# Shaping a nanobody against a Streptosporangiaceae carboxylesterase

The binder covers a largely hydrophobic surface where a helix lies beside a beta strand in its target, pimeloyl-ACP methyl ester carboxylesterase from Streptosporangiaceae. Nothing here has been made or assayed; structures and outcomes alike are computed.

Target, possibly a single domain: MTMIESRGIAYDEAGRATGACADAVVLVHAGVADRRMWEHQFRTLAREHRVIRYDWRGHGESRDPGPEVCHHEDLLAVLDALHVRRAVLVGCSMGGGYGVEAALAAPGRVAGLALIGLPVRLVQPGTPV

Starting nanobody: DVQLVESGGGSVQAGGSLRLSCAASGKTDSIGLMGWFRQAPGKEREGVAAGIRADGTTYYADSVKGRFTVSLDNAENTVYLQMNSLKPEDTALYYCAAWERRPGYGVYILRLDYWGQGTQVTVSS

Backbone model:
Amino acid sequence: MTMIESRGIAYDEAGRATGACADAVVLVHAGVADRRMWEHQFRTLAREHRVIRYDWRGHGESRDPGPEVCHHEDLLAVLDALHVRRAVLVGCSMGGGYGVEAALAAPGRVAGLALIGLPVRLVQPGTPV
Amino acid sequence: DVQLVESGGGSVQAGGSLRLSCAASGKTDSIGLMGWFRQAPGKEREGVAAGIRADGTTYYADSVKGRFTVSLDNAENTVYLQMNSLKPEDTALYYCAAWERRPGYGVYILRLDYWGQGTQVTVSS
């Protein structure tokens, strides 16, 4: 079963947390994509982490949104439905913005953010520390 | 190894304004996002507003949108919260918070690592 029926959200889950205090990793796709953009990361991260990817509503296999959809609330509902107490959120573009909004709304649920190519500018490559 | 110090709290009548400031010191070049949280008695801590240091993008809780403005002074390592049209429901202890930016090639990695001690805002009817 790969659907959160109450919200019509399609998802994949793989891997298991390792160690005593391991947060899940949730992958939040870009506005022009769906959860399949994460295929490589999903497989690789699942070797050592519990990894979740989902289609936010209006994309992929998820239900089309109604006029009152709130995507960061849907993100938090994914954590609730899958019994994820705390996650690292990895978001691309609009998905990264939903991650920041979720971290503000529920800071105890978000262990960290990794932001890629969203309205916040990416750190320029080529200057390693 | 970042210290955050809030100031500007106080008491004000409903409809009034206050401006909070939070100065960061220590290894401040590691800060990627700064913002404000608040906690009223008997309630969970909630995010109010935040700004990304790299490009100034801001985020707001729905309950304060249009009334509060977060701004960043990167030269002074300071984040501000301008609070207008204050309501009794805004009464809370306001915390400055900072997300540390971790090294990550081509990725902006943030963790919420630092909190201030808080400044009280009280809004009377």

Numbering runs sequentially along each chain, without an antibody scheme. Initially, the binder's framework and CDR2 loop cover target helix residues V100, E101, L104 and P107, while CDR3 forms backbone hydrogen bonds with target strand residues L113 and L115. Each design alters the working design, meaning the best binder so far.

## 1. R101->H

Binder R101, in CDR3, grazes target V123. Does histidine here reduce affinity? No, predicted affinity seems steady, and the change is not kept.

The binder shifts, and its H101 finds no lasting partner, suggesting that this position contributes little.

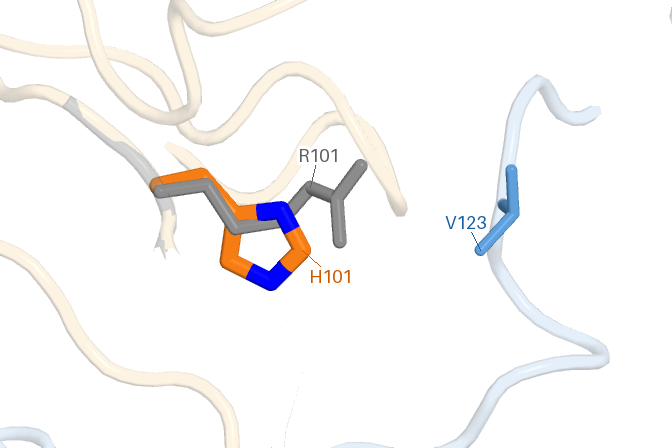
R101->H beside target V123, with the old side chain gray, the new one orange and target residues blue. The close-ups each come from a single predicted structure, whose polar contacts are dashed; some don't hold up in repeat predictions, and the text doesn't count them.

## 2. Y59->M + Y105->T

Binder Y59, in CDR2, rests on target V100 and E101; Y105, in CDR3, has no stable contact. Is this variant an upgrade or a downgrade? A predicted downgrade, so both tyrosines stay.

Methionine reaches the same partners, but the binder moves and its V107 loses its packing against target A114. A flat ring may seat better on the helix, though either change could be responsible.

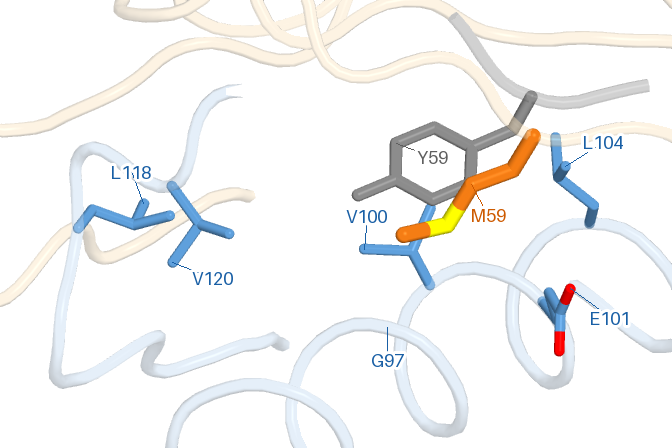
Y59->M with target G97, V100, E101 and L104.

## 3. R102->S + V107->A

In the binder's CDR3, R102 has no steady partner, while V107 sits against target A114 and I116. Verdict on this pair? Beneficial, by prediction, and both changes enter the working design.

Serine remains unengaged, and alanine only brushes target A114, L115, I116 and L122. These contacts do not explain the gain.

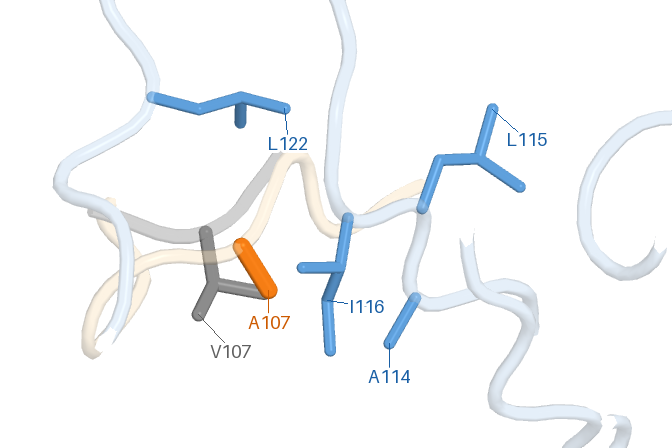
V107->A with target A114, L115, I116 and L122.

## 4. G106->E + L110->F

In CDR3, binder G106 skims target I116 and L122. Binder L110 lies against target L113 and L115, with a backbone hydrogen bond to the former. What do these changes do to binding? They weaken predicted binding greatly and are discarded.

Phenylalanine keeps leucine's contacts, and glutamate grazes target I116. Binder A107 settles onto target I116, but binder Y108 and I109 lose their packing against target L118 and A114, respectively. A charge near hydrophobic residues, lost glycine flexibility or the bulkier ring could each distort the loop.

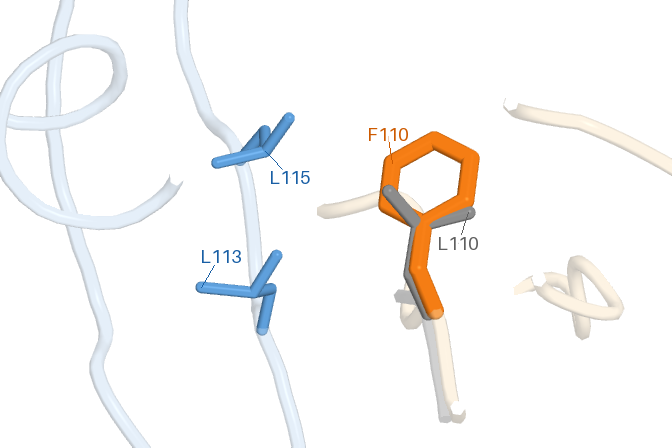
L110->F with target L113 and L115.

## 5. Y108->I + I109->V

In CDR3, binder Y108 touches target L115 and L118 and bonds to the L115 backbone; binder I109 covers target A114. Does this pair make the binder stickier? No, it is predicted to be less sticky and is dropped.

The binder shifts. The new isoleucine keeps the hydrogen bond and target L118 but stops packing against L115, while valine only skims target L113 and A114. The smaller side chains probably cover the strand less fully.

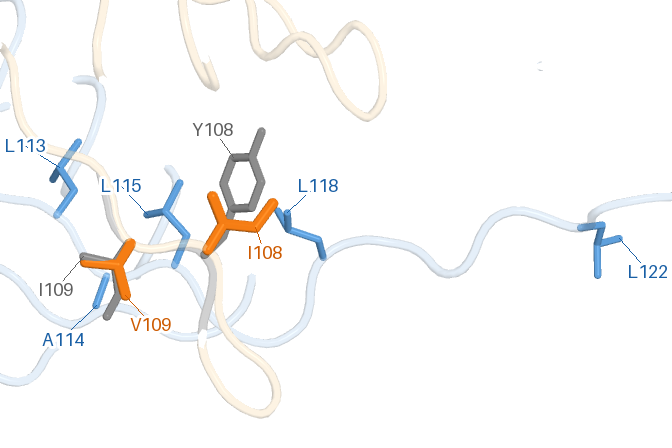
Y108->I + I109->V with target L113, A114, L115 and L118.

## 6. W99->V + Y108->W

Binder W99, in CDR3, lightly touches target L104 and L113, while binder Y108 holds target L115 and L118. Do these changes reduce affinity? Yes, predicted affinity falls sharply, and neither is kept.

No reliable bound arrangement emerges, so there are no new contacts to interpret. The original tryptophan may support the loop, or the new one may not fit.

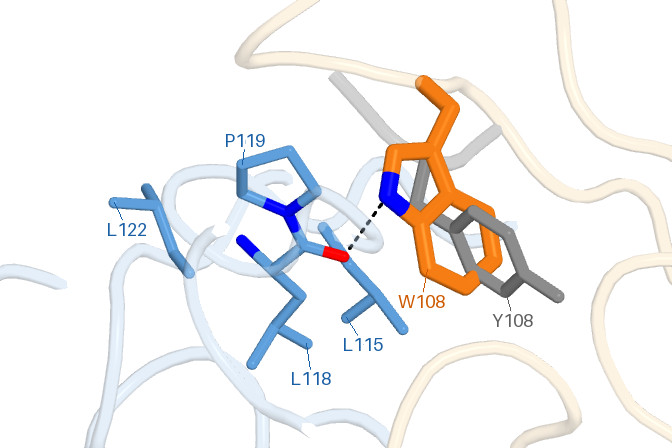
Y108->W with target L115, L118, P119 and L122.

## 7. L33->I

Binder L33, in CDR1, just reaches target V100. Is isoleucine an upgrade or a downgrade for binding? A predicted upgrade, and it joins the working design.

Isoleucine brushes target L113 and L115, but the larger differences lie in CDR3. Binder Y105 now nestles against target V25, H49 and V88, while binder Y108 gives up its hydrogen bond to target L115 and its packing against L118. Branching closer to the backbone may nudge the neighboring loop into a better seat.

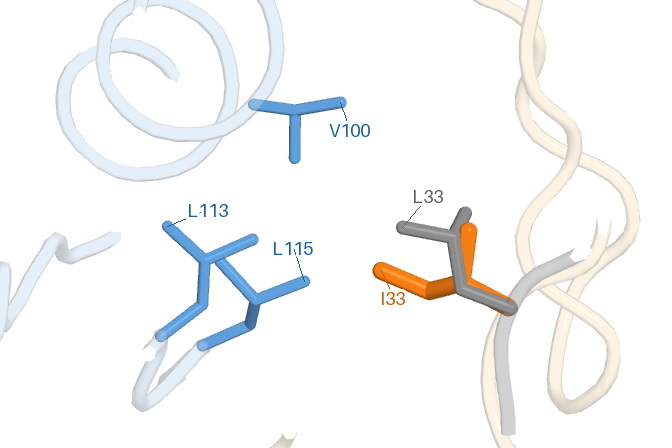
L33->I with target V100, L113 and L115.

## 8. A54->S + D113->K

Neither binder A54, in CDR2, nor binder D113, in CDR3, touches the target consistently. Verdict on changing both? Beneficial in the computed complex, so both are carried forward.

The replacements make no lasting contact either, leaving the improvement unexplained.

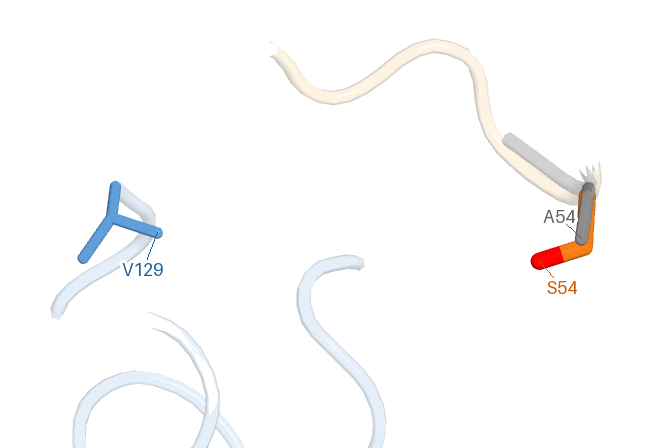
A54->S with target V129.

## 9. Y105->D + I109->S

Binder Y105 now lies on target V25, H49 and V88, and binder I109 on target G112 and A114. What does this CDR3 pair do to binding? It is predicted to weaken binding and is set aside.

Aspartate retains only target H49 and sits near the likewise negative target D23. Serine grazes target V88, G112 and L113, and binder L110 loses its packing against target L115. Lost hydrophobic coverage and charge repulsion are both plausible causes.

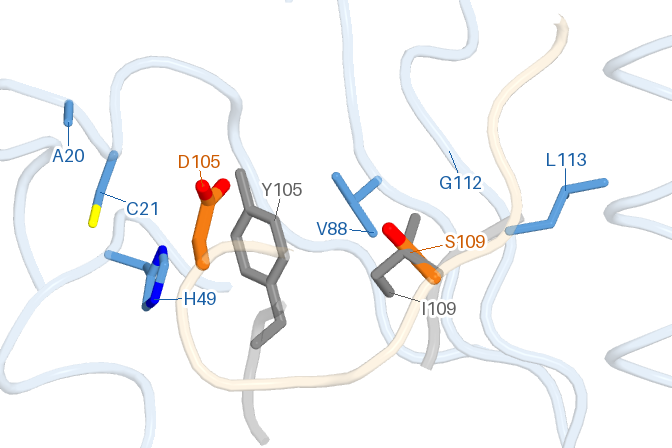
Y105->D + I109->S with target H49, V88, G112 and L113, the old binder overlaid on the new pose.

## 10. R101->Y

Binder R101, in CDR3, now has no stable target partner. Does tyrosine make the binder stickier? No, about equally sticky by prediction, so arginine stays.

The ring only glances off target V129, consistent with a peripheral position.

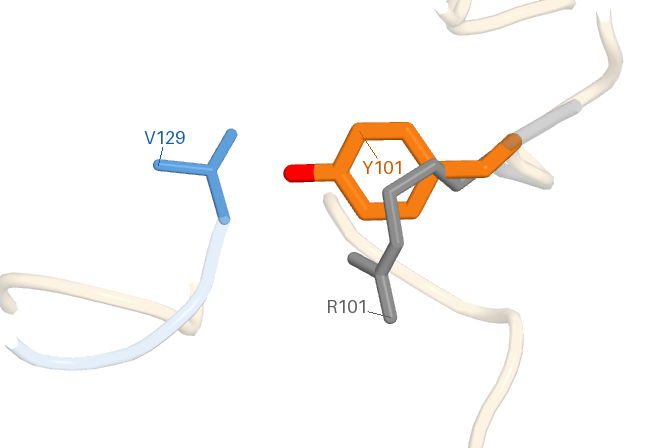
R101->Y with target V129.

## 11. L110->S

Binder L110, in CDR3, bonds to the backbone of target L113 and leans on target L115. Does serine reduce affinity? No, computed affinity seems steady; the working design keeps leucine.

The hydrogen bond, which needs no side chain, survives. Serine gives up the packing against target L115, but binder I52 takes it over, perhaps compensating.

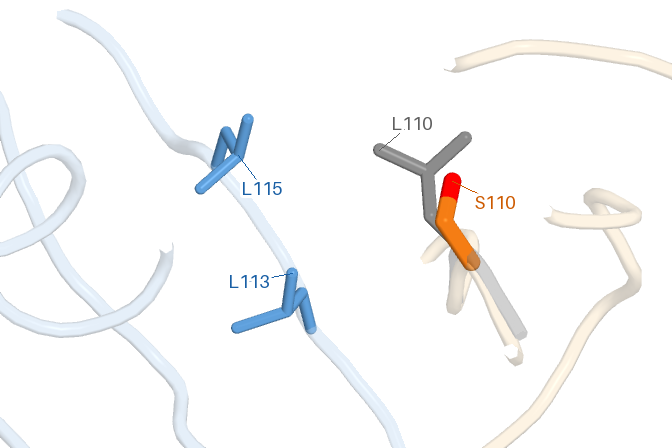
L110->S with target L113 and L115.

## 12. I52->M + L112->G

Binder I52, in CDR2, brushes target V100 and L115; binder L112, in CDR3, brushes target P107. Is this variant an upgrade or a downgrade? A large predicted downgrade, and it is rejected.

The binder can no longer be placed reliably on the target. Despite their light contacts, one or both original residues may brace the loops, a role that flexible glycine would fill poorly.

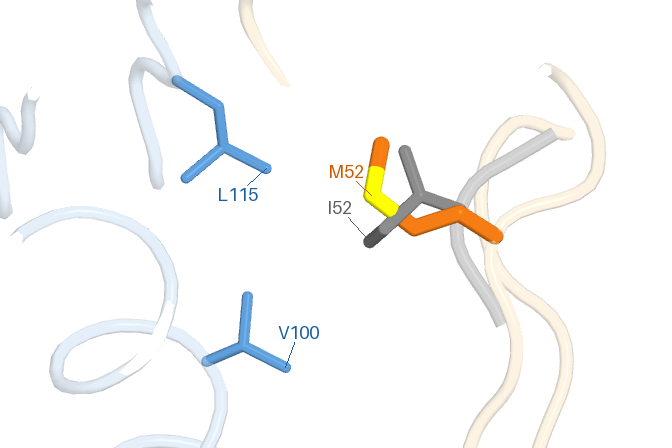
I52->M with target V100 and L115.

## 13. I109->N + L112->F

In CDR3, binder I109 covers target G112 and A114, and binder L112 skims target P107. Verdict on these changes? Strongly detrimental to predicted binding, so neither is adopted.

Neither replacement holds a contact, the binder moves, and its Y105 leaves target V25, H49 and V88. Polar asparagine may suit the strand poorly, or phenylalanine may crowd the loop.

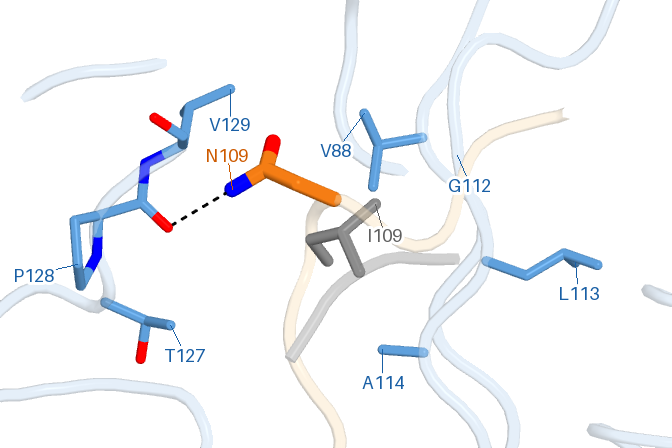
I109->N with target V88, G112, L113 and A114.

## 14. Y105->S + L110->V

Binder Y105 covers target V25, H49 and V88, while binder L110 engages target L113 and L115. What does this CDR3 pair do to binding? It weakens modelled binding, and the working design stands.

Serine has no steady partner, whereas valine keeps the backbone bond and rests on target L113. Binder D62 also escapes the like charge of target E73. Since the binder tolerates serine at 110, the missing tyrosine ring is the likelier cause, though it is not tested alone.

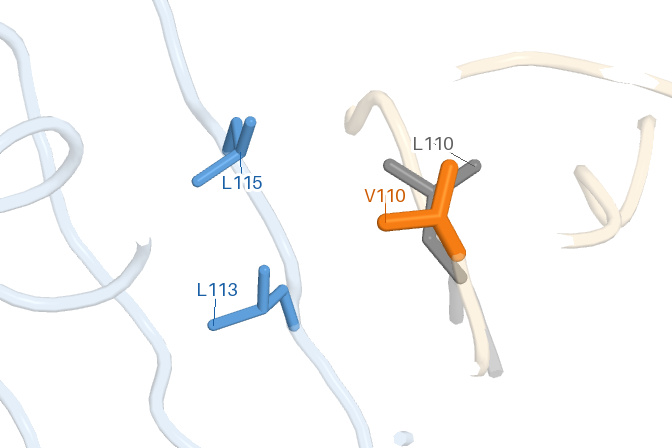
L110->V with target L113 and L115.

## 15. R101->K + A107->V

In CDR3, binder R101 is unengaged and binder A107 grazes target A114. Do these changes make the binder stickier? No, it is expected to be about equally sticky, and neither is retained.

Lysine stays free, valine presses on target I116 and L122, and binder R111 gains a hydrogen bond to the backbone of target A111. However, binder Y105 loses target V25 and V88, and binder I109 loses target A114. The gains and losses appear to cancel.

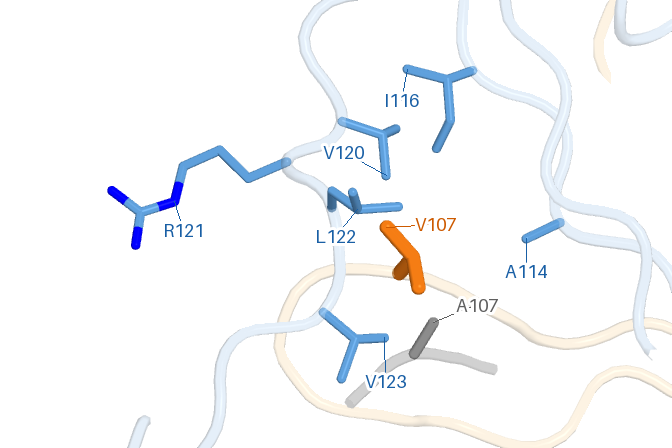
A107->V with target A114, I116 and L122.

## 16. I33->F

Binder I33, in CDR1, lightly touches target L113 and L115. Does phenylalanine reduce affinity? Yes, predicted affinity decreases, so isoleucine stays.

The ring settles on target V100 and binder D62 moves away from target E73, but the binder as a whole shifts. Across leucine, isoleucine and phenylalanine, shape seems to matter more than direct contact.

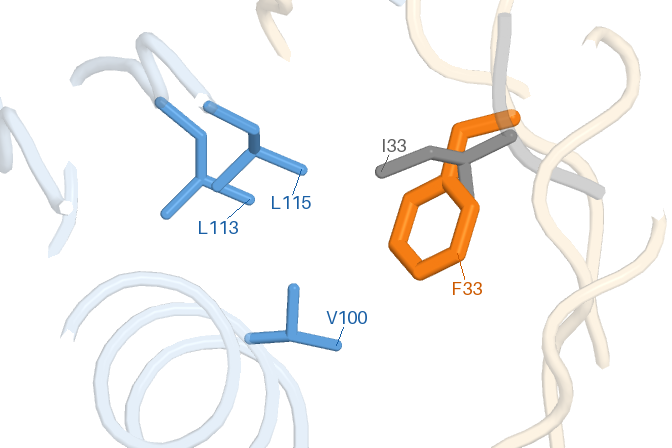
I33->F with target V100, L113 and L115.

## What this target wants

The best overall is design 8, which carries L33->I + A54->S + R102->S + V107->A + D113->K and is predicted to bind far better than the starting nanobody.

Final sequence: DVQLVESGGGSVQAGGSLRLSCAASGKTDSIGIMGWFRQAPGKEREGVAAGIRSDGTTYYADSVKGRFTVSLDNAENTVYLQMNSLKPEDTALYYCAAWERSPGYGAYILRLKYWGQGTQVTVSS

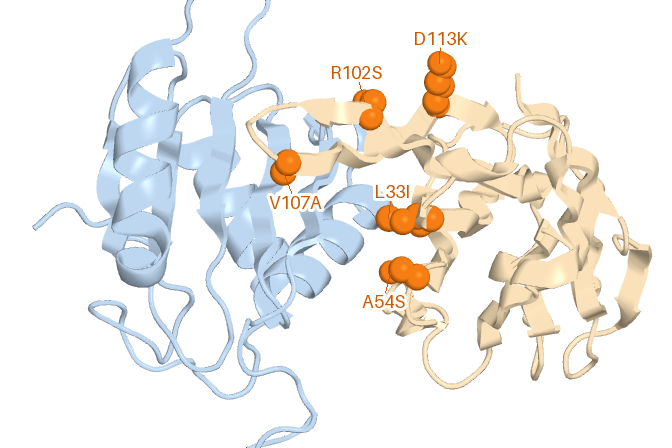
The final complex, with the target pale blue, the binder pale orange and side chains that differ from the start as orange spheres.

The predictions favor hydrophobic coverage of both helix and strand. On the helical side, binder F37 and A50 meet target L104, binder G47 bonds to its backbone, and the ring of binder Y59 covers target G97, V100 and E101. Of these binder residues, only Y59 is varied.

In CDR3, they favor an aromatic residue at binder 105 over target V25, H49 and V88, and isoleucine at binder 109 over target G112 and A114, although the evidence comes from paired changes. Binder 110 supplies a backbone bond to target L113 with either leucine or serine, and binder 101 tolerates varied side chains. Isoleucine at binder 33, in CDR1, is the only gain traced to a single change.

The predictions argue against small or polar replacements at binder 105 and 109, negative charge near target D23, and phenylalanine at binder 33. They also advise caution with binder I52, W99, G106 and L112: these scarcely touch the target, yet every pair that alters one sharply weakens predicted binding.